# A nanobody interface with a Collimonas HutD family protein

The target was a HutD family protein from Collimonas, possibly one domain of a larger protein. The binder was a 118-residue nanobody.

Target sequence: MRRLKFEELQATPWKNGGGVTRELHGYPAGASFDAFLWRVSIADVSQSGAFSSFPGVDRVITLLEGEGMQLSSAGGQPVLLLPLQPHRFRGEEQVSAQLEGGACRDFNLMLRRGAATGEVNVWHADRDLPHGCSLLFCAQGRWDVLTENGEQTTLEPRQTLVCDDQAGGLALRSLQGGSIVISVSINLL

Starting nanobody sequence: QVQLVESGGGLVQPGGSLRLSCVDSRSIISLYLTNWYRQAPGKERELVAALTSNGFTIYADSVKGRFTISRDNAKNTVYLQMRDLKPEDTAVYYCNLVLGERISDDPWGQGTQVTVSS

Here is the predicted structure of the unmutated complex.
């Protein structure tokens, strides 16, 4: 398992000045930002604007902080993202985001269609993940993460564990009230 | 800033072929996802084909089997080879580079007209 601290991640400002993206993980290692099979990032969003069009990719967005974000696409109904509710959309869609009450932070999973499938799950209480997961992000509070081979580590706020090379199950144990952890489970096809 | 220029459009009979080219002013096109879009009068811009920096290709269902996207890294050029053209393929064709996953100043070309008529 590999630990990432949020403050040590490279923050890439958007050219329009409307936000910052931090990559948590891209697979395979060394893949360019457009050549991944799956990729996880966190965005700080300070103004409304559009997503880049990313054909052949499925996207899952989860609002971590903020009042809400409205996603609008051509010909479709607007979708209001509320905190901690994963929302899936296709990268081909022309989607724009309207901020409802100021700056937001979101958690993003991108999956190469036909090469990877995956799920984003938000956990508010102790969980056993019998098949493990590929990545854990501590959204709030503190968590113990226990492996089947007896490893134990504490996941602090905004820390990430990359677990995609870890075989076997994981146990997630909250260490304080209000703890929230996000798991990403990937199936390579 | 990166500038994109499309070329190769024109008037063609149904069943004909054209090859569109997209070049960039900074010679970075091989490093990024390149999209071809088209827009017919009164319609929304729609994806036609895409090519990732590592060679993955994506095609709209309406053009599968007829269009091929490719890249020549030595010339820093992305091509759209269009075969068996139909009147419904009539549109302005645009290329676009994707420089980031979120709100960015992704460059677009000015477009090249393709007209398919008998």
């Amino acid at each position: 398992m590999r630990r990432l601290k949020f403050e040590e991640l490279q923050a890439t400002p958007w050219k329009n000045g409307g936000g910052v993206t931090r990559e948590l993980h891209g697979y395979p290692a060394g893949a360019s930002f457009d050549a991944f099979l799956w990729r996880v990032s966190i965005a700080d969003v300070s103004q409304s604007g559009a997503f880049s069009s990313f054909p052949g990719v499925d996207r899952v967005i989860t609002l971590l902080e903020g009042e809400g974000m409205q996603l609008s696409s051509a010909g479709g109904q607007p979708v209001l993202l509320l905190p901690l509710q994963p929302h899936r959309f296709r990268g081909e869609e022309q989607v724009s985001a309207q901020l409802e009450g100021g700056a937001c932070r979101d958690f993003n999973l991108m999956l190469r269609r036909g090469a990877a499938t995956g799920e984003v799950n938000v956990w508010h209480a102790d969980r056993d993940l019998p098949h493990g997961c590929s990545l854990l992000f501590c959204a709030q509070g503190r968590w113990d993460v226990l492996t089947e081979n007896g490893e134990q580590t504490t996941l602090e706020p905004r820390q990430t564990l990359v677990c995609d090379d870890q075989a076997g199950g994981l146990a997630l144990r909250s260490l304080q009230g209000g703890s929230i952890v996000i798991s990403v489970s990937i199936n390579l096809l | 800033q990166v500038q994109l220029v499309e070329s190769g459009g024109g008037l063609v009979q149904p069943g004909g072929s054209l090859r569109l080219s997209c070049v960039d002013s900074r010679s970075i096109i091989s490093l990024y996802l390149t999209n071809w879009y088209r827009q017919a009068p009164g319609k929304e811009r729609e994806l036609v084909a895409a090519l990732t920096s590592n060679g993955f290709t994506i095609y709209a269902d309406s053009v599968k089997g007829r269009f091929t996207i490719s890249r020549d890294n030595a010339k820093n050029t992305v091509y759209l080879q269009m075969r068996d053209l139909k009147p419904e393929d009539t549109a302005v064709y645009y290329c676009n580079l994707v420089l980031g996953e979120r709100i960015s100043d992704d460059p677009w070309g000015q477009g090249t007209q393709v007209t398919v008529s008998s």

The site comprised target loops around W14, D34 and A50 to P55, with adjoining strands bearing R39, S41 and R112. Numbering ran sequentially along each chain rather than by an antibody scheme. All structures and binding effects came from computation, and none was measured. Each design was made from, and compared with, the best one so far, called the reference.

## Contacts around target D34 and S52

The paired swaps L33F and N54G were expected to weaken the complex greatly. Binder L33 in CDR1 had rested against target D34 and F54, with a backbone hydrogen bond to D34, while binder N54 in CDR2 had touched target A35. The variant could not be placed reliably. A bulkier ring or a more flexible glycine might have been responsible.

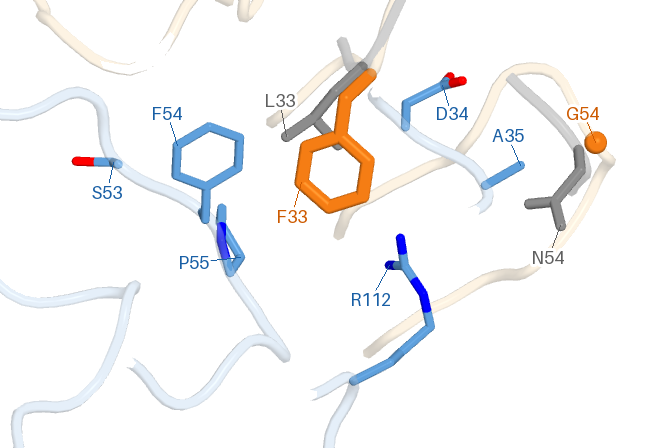
L33F and N54G near target D34, A35 and F54, with old side chains in gray, new ones in orange and target residues in blue. Here and below, any dashes link polar atoms that lie close in one sampled model; the discussion ignores those that don't recur across predictions.

If tested, the CDR3 swap E101V was predicted to come out about level with the reference. The glutamate had formed a salt bridge with target R39, hydrogen-bonded to S41 and lain against F33 and M110. Valine instead met target W14 and bonded to S52 through its backbone. Binder R102 lost its salt bridge to target D106 but reached Q47 and G49, so new contacts may have offset the lost ones. The swap was not kept.

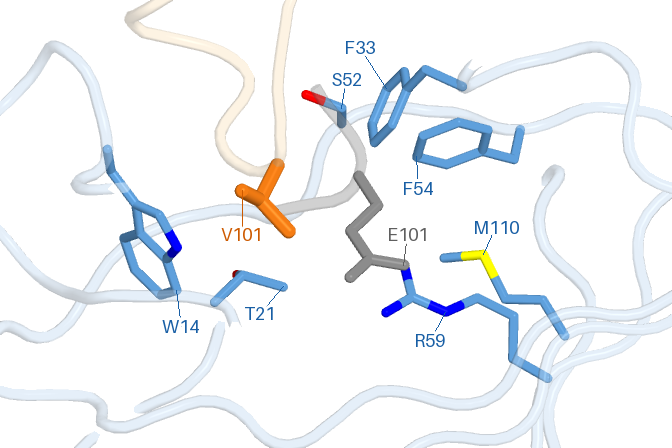
E101V among target W14, F33, S52 and M110.

Compared with the reference, the binder carrying S53H showed a loss of predicted affinity. This CDR2 serine had hydrogen-bonded to target S32 and D34. The histidine variant's position was uncertain, but a ring would plausibly have struggled to reproduce the bonds of a small hydroxyl.

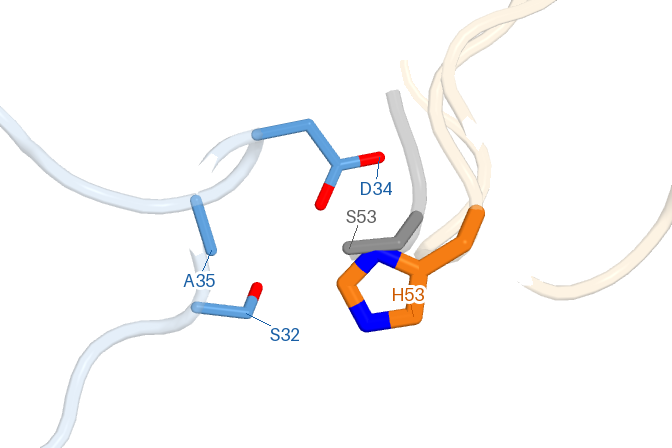
S53H beside target S32, D34 and A35.

Computed affinity after L33F and N54L stood far below that of the reference, again without a dependable arrangement. Neither glycine nor leucine at binder position 54 had worked alongside L33F. Crowding by the phenylalanine against target D34 and F54 was therefore a reasonable suspicion, although L33F was never tried alone.

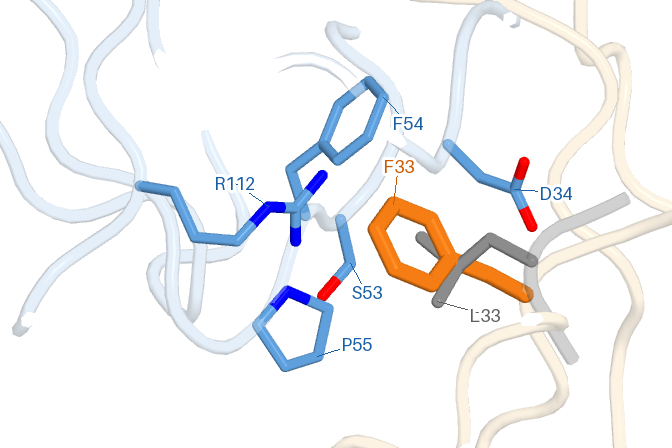
L33F near target D34, F54 and P55.

With D106Q in CDR3, the binder appeared in the model to roughly match the reference. The aspartate's hydrogen bond to target S52 dwindled to a glancing contact, and binder R102 and I103 lost backbone bonds to target S52 and A50. These losses did not explain the level result. The starting design remained the reference.

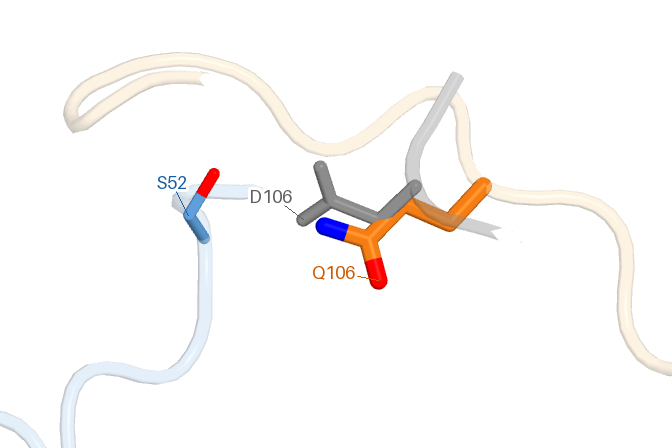
Binder D106Q beside target S52.

## CDR3 and CDR1 beside target F54

The swap V98D was expected to weaken the complex severely. Binder V98 in CDR3 had sat against the ring of target F54. The variant yielded no trustworthy complex, which was consistent with the cost of burying a carboxylate against a nonpolar surface.

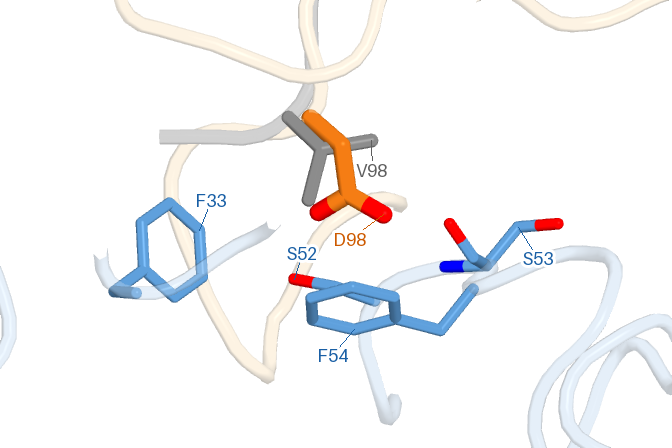
V98D laid onto the earlier design's pose, near target F33 and F54.

If tested, E101R was predicted to fall far behind the reference. No binding geometry could be assigned with confidence. Because valine had been tolerated here, losing the salt bridge seemed an insufficient explanation. More probably, a long, positive side chain was unwelcome beside target R39.

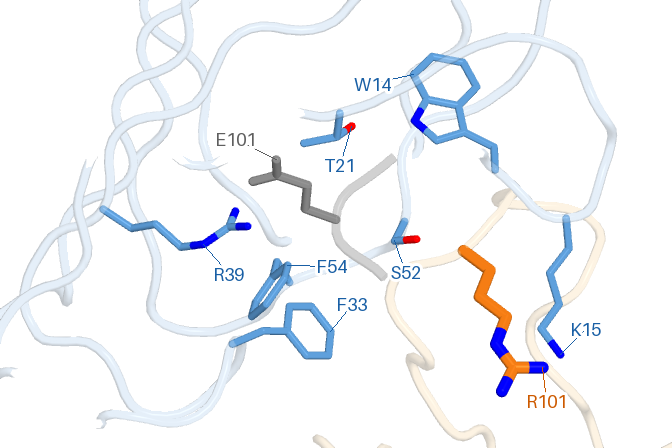
E101R laid onto the earlier design's pose, near target W14, F33 and R39.

Relative to the reference, the binder carrying E101R and I103S showed a large loss of computed affinity and no settled placement. Binder I103 had leaned on target A50 and shared a backbone hydrogen bond with it. Serine offered less nonpolar surface, but E101R alone had already produced a large drop, so the effect of I103S could not be read.

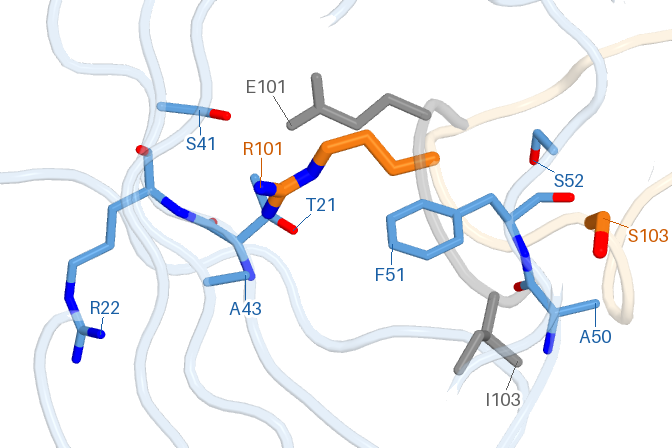
E101R and I103S laid onto the earlier design's pose, near target S41, A50 and F51.

Predicted affinity after S53K and V98H lay far below that of the reference. The pair replaced the serine bonded to target S32 and D34 and the valine against target F54, and the new contacts were unresolved. Lysine might have paired with the acidic D34, but no benefit was evident from this combination of larger, polar residues.

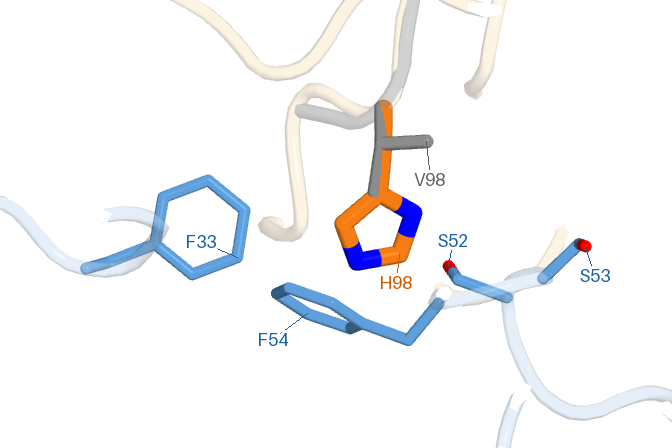
V98H laid onto the earlier design's pose, near target F33 and F54.

With L33I and N35I in CDR1, the binder was modelled to underperform the reference by a wide margin. Binder L33 had contacted target D34 and F54, and binder N35 had contacted target P55. The variant found no convincing fit. Both new side chains branched close to the backbone, which may have suited this surface poorly.

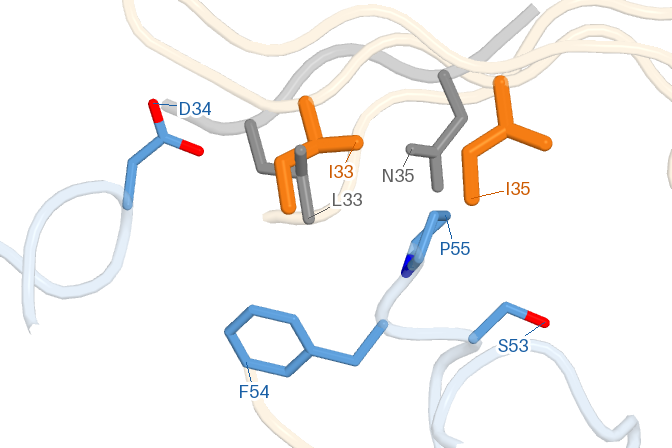
L33I and N35I beside target D34, F54 and P55.

## CDR2 and CDR3 at target R112 and W14

Together, F56I and R102M were expected to strengthen the complex greatly. Isoleucine in CDR2 preserved the phenylalanine's contact with target R112. In CDR3, methionine gave up the arginine's salt bridge to target D106, kept W14 and F51, and added A43, N108 and a further backbone bond to S52. A flexible, uncharged chain may have suited this partly aromatic pocket better.

Binder framework residue Y37 also gained contacts with target S53, E92 and Q94, while binder I103 lost its backbone bond to target A50. Neither swap could be credited separately, and both entered the new reference.

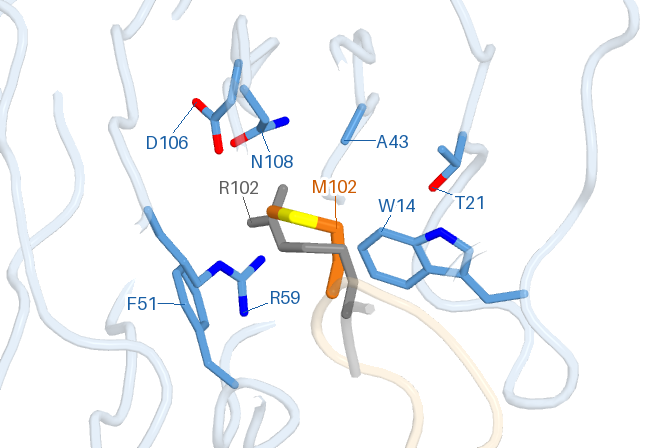
R102M among target W14, A43, F51, D106 and N108.

If tested, T52Y was predicted to finish far ahead of the reference. The CDR2 threonine had only grazed target D34 and R112. Tyrosine lay against both, reached target F54 and P55, and hydrogen-bonded to the P55 backbone. Its ring apparently filled unused space while its hydroxyl found a polar partner. This swap was carried forward.

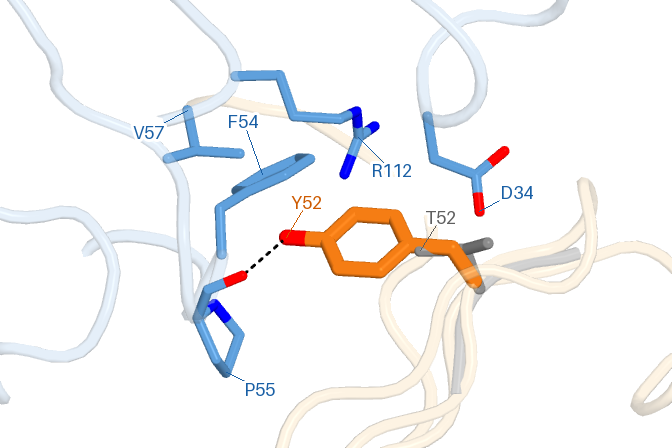
T52Y among target D34, F54, P55 and R112.

In comparison to the reference, the binder carrying S104M and D105N in CDR3 showed a gain in predicted affinity. Binder S104 had hydrogen-bonded to target S52, whereas methionine rested on W14 and K15 and made backbone bonds to N16 and A50. Binder D105 had touched target N16, whereas asparagine met G49 and hydrogen-bonded to the A50 backbone.

Binder Y32 and I103 also reached target K15 and A97, respectively, although binder E101 and I103 shed some other contacts. Added nonpolar packing and backbone pairing plausibly outweighed these losses. Both swaps joined the reference.

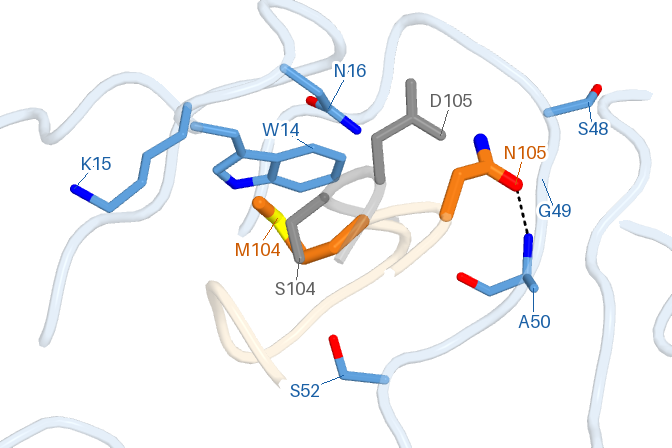
S104M and D105N near target W14, K15, N16, G49 and A50.

Computed affinity after I56L stood about level with that of the reference. Leucine lay against target R112 as isoleucine had, suggesting that the exact branching mattered little. Elsewhere, binder L47 gained target E92, while several contacts lapsed, including the bond from binder E101 to target S41. Isoleucine was retained.

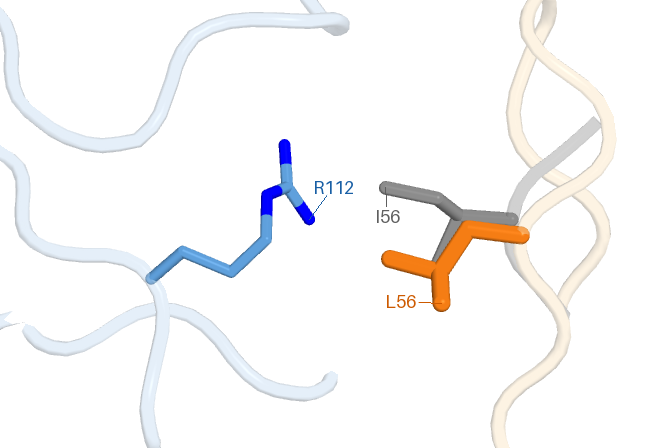
I56L beside target R112.

## Side-chain packing across the three loops

With Y32I and A50L in place, the binder was predicted to fall well short of the reference. Binder Y32 in CDR1 had contacted target K15 and F33, and binder A50 in CDR2 had sat against target P55. No reliable complex emerged. Removing the ring or crowding the proline could each have contributed.

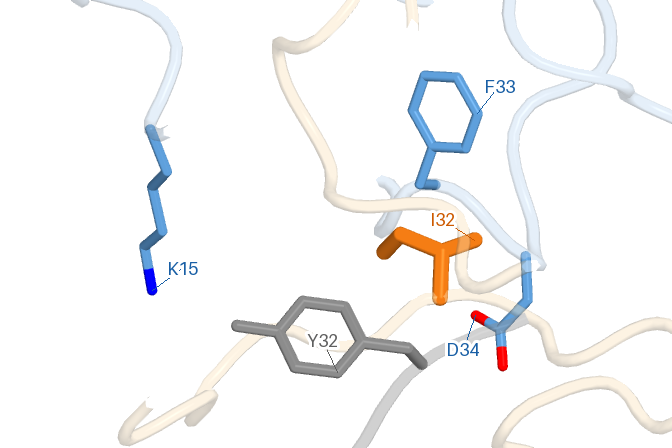
Y32I near target K15, F33 and D34.

The swap I56E was expected to weaken the complex sharply, even though the glutamate formed a salt bridge with target R112. Binder Y32 and I103 lost their contacts with target K15 and A97. Since phenylalanine, isoleucine and leucine had all rested against R112, nonpolar contact there seemed worth more than a charge pair, perhaps because the carboxylate was costly to strip of water.

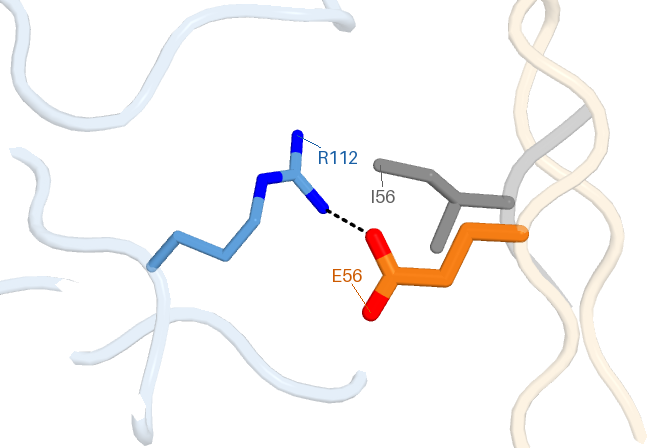
I56E beside target R112.

If tested, the design with I103F and M104L was predicted to come out behind the reference. Binder I103 had by then nestled among target W14, G49, A50, F51, M69 and A97. Phenylalanine added target V45 but lost G49, A50 and a backbone bond to N16. Leucine at binder position 104 kept only target W14, and binder N105 lost its backbone-to-backbone bond with target A50. The pair probably displaced CDR3 from its backbone partners, and it was not kept.

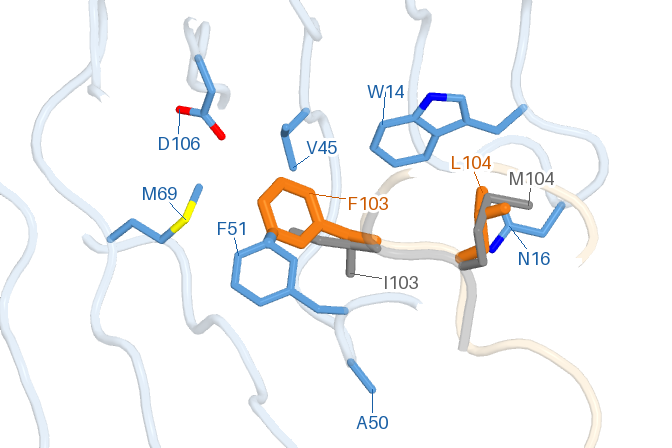
I103F and M104L among target W14, N16, V45, A50, F51 and M69.

## The assembled interface

The best design carried T52Y, F56I, R102M, S104M and D105N. It was predicted to bind far better than the starting nanobody, through a confidently modelled interface.

Final nanobody sequence: QVQLVESGGGLVQPGGSLRLSCVDSRSIISLYLTNWYRQAPGKERELVAALYSNGITIYADSVKGRFTISRDNAKNTVYLQMRDLKPEDTAVYYCNLVLGEMIMNDPWGQGTQVTVSS

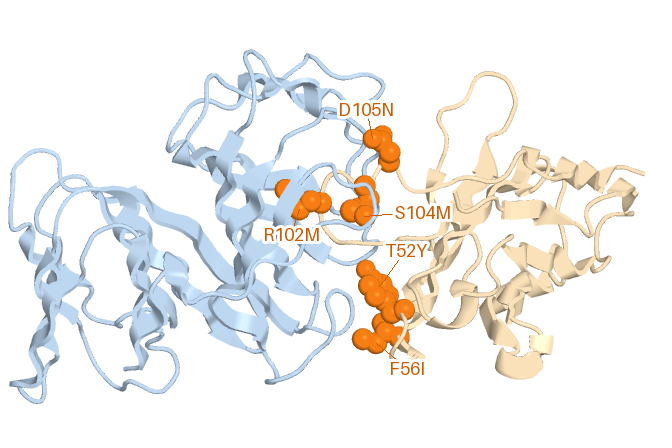
The final complex, with the target in pale blue, the binder in pale orange and side chains that differ from the start as orange spheres.

The predictions favored nonpolar packing supported by backbone hydrogen bonds. In CDR3, binder M102, I103 and M104 covered the region around target W14 and F51 and, with binder N105, bonded to target N16, A50 and S52. In CDR2, they favored tyrosine at position 52 against target F54 and P55, the small serine at 53 beside target D34, and a nonpolar residue at 56 against target R112. Binder V98 suited target F54, while binder position 101 accepted glutamate or valine.

The predictions argued against acids at binder positions 56 and 98, arginine at 101 and histidine at 53. Changes to binder Y32, L33, N35, A50, N54 and I103 fared poorly too, but only in pairs, so keeping those residues was the more tentative advice. A salt bridge alone was a poor guide to predicted affinity at this site.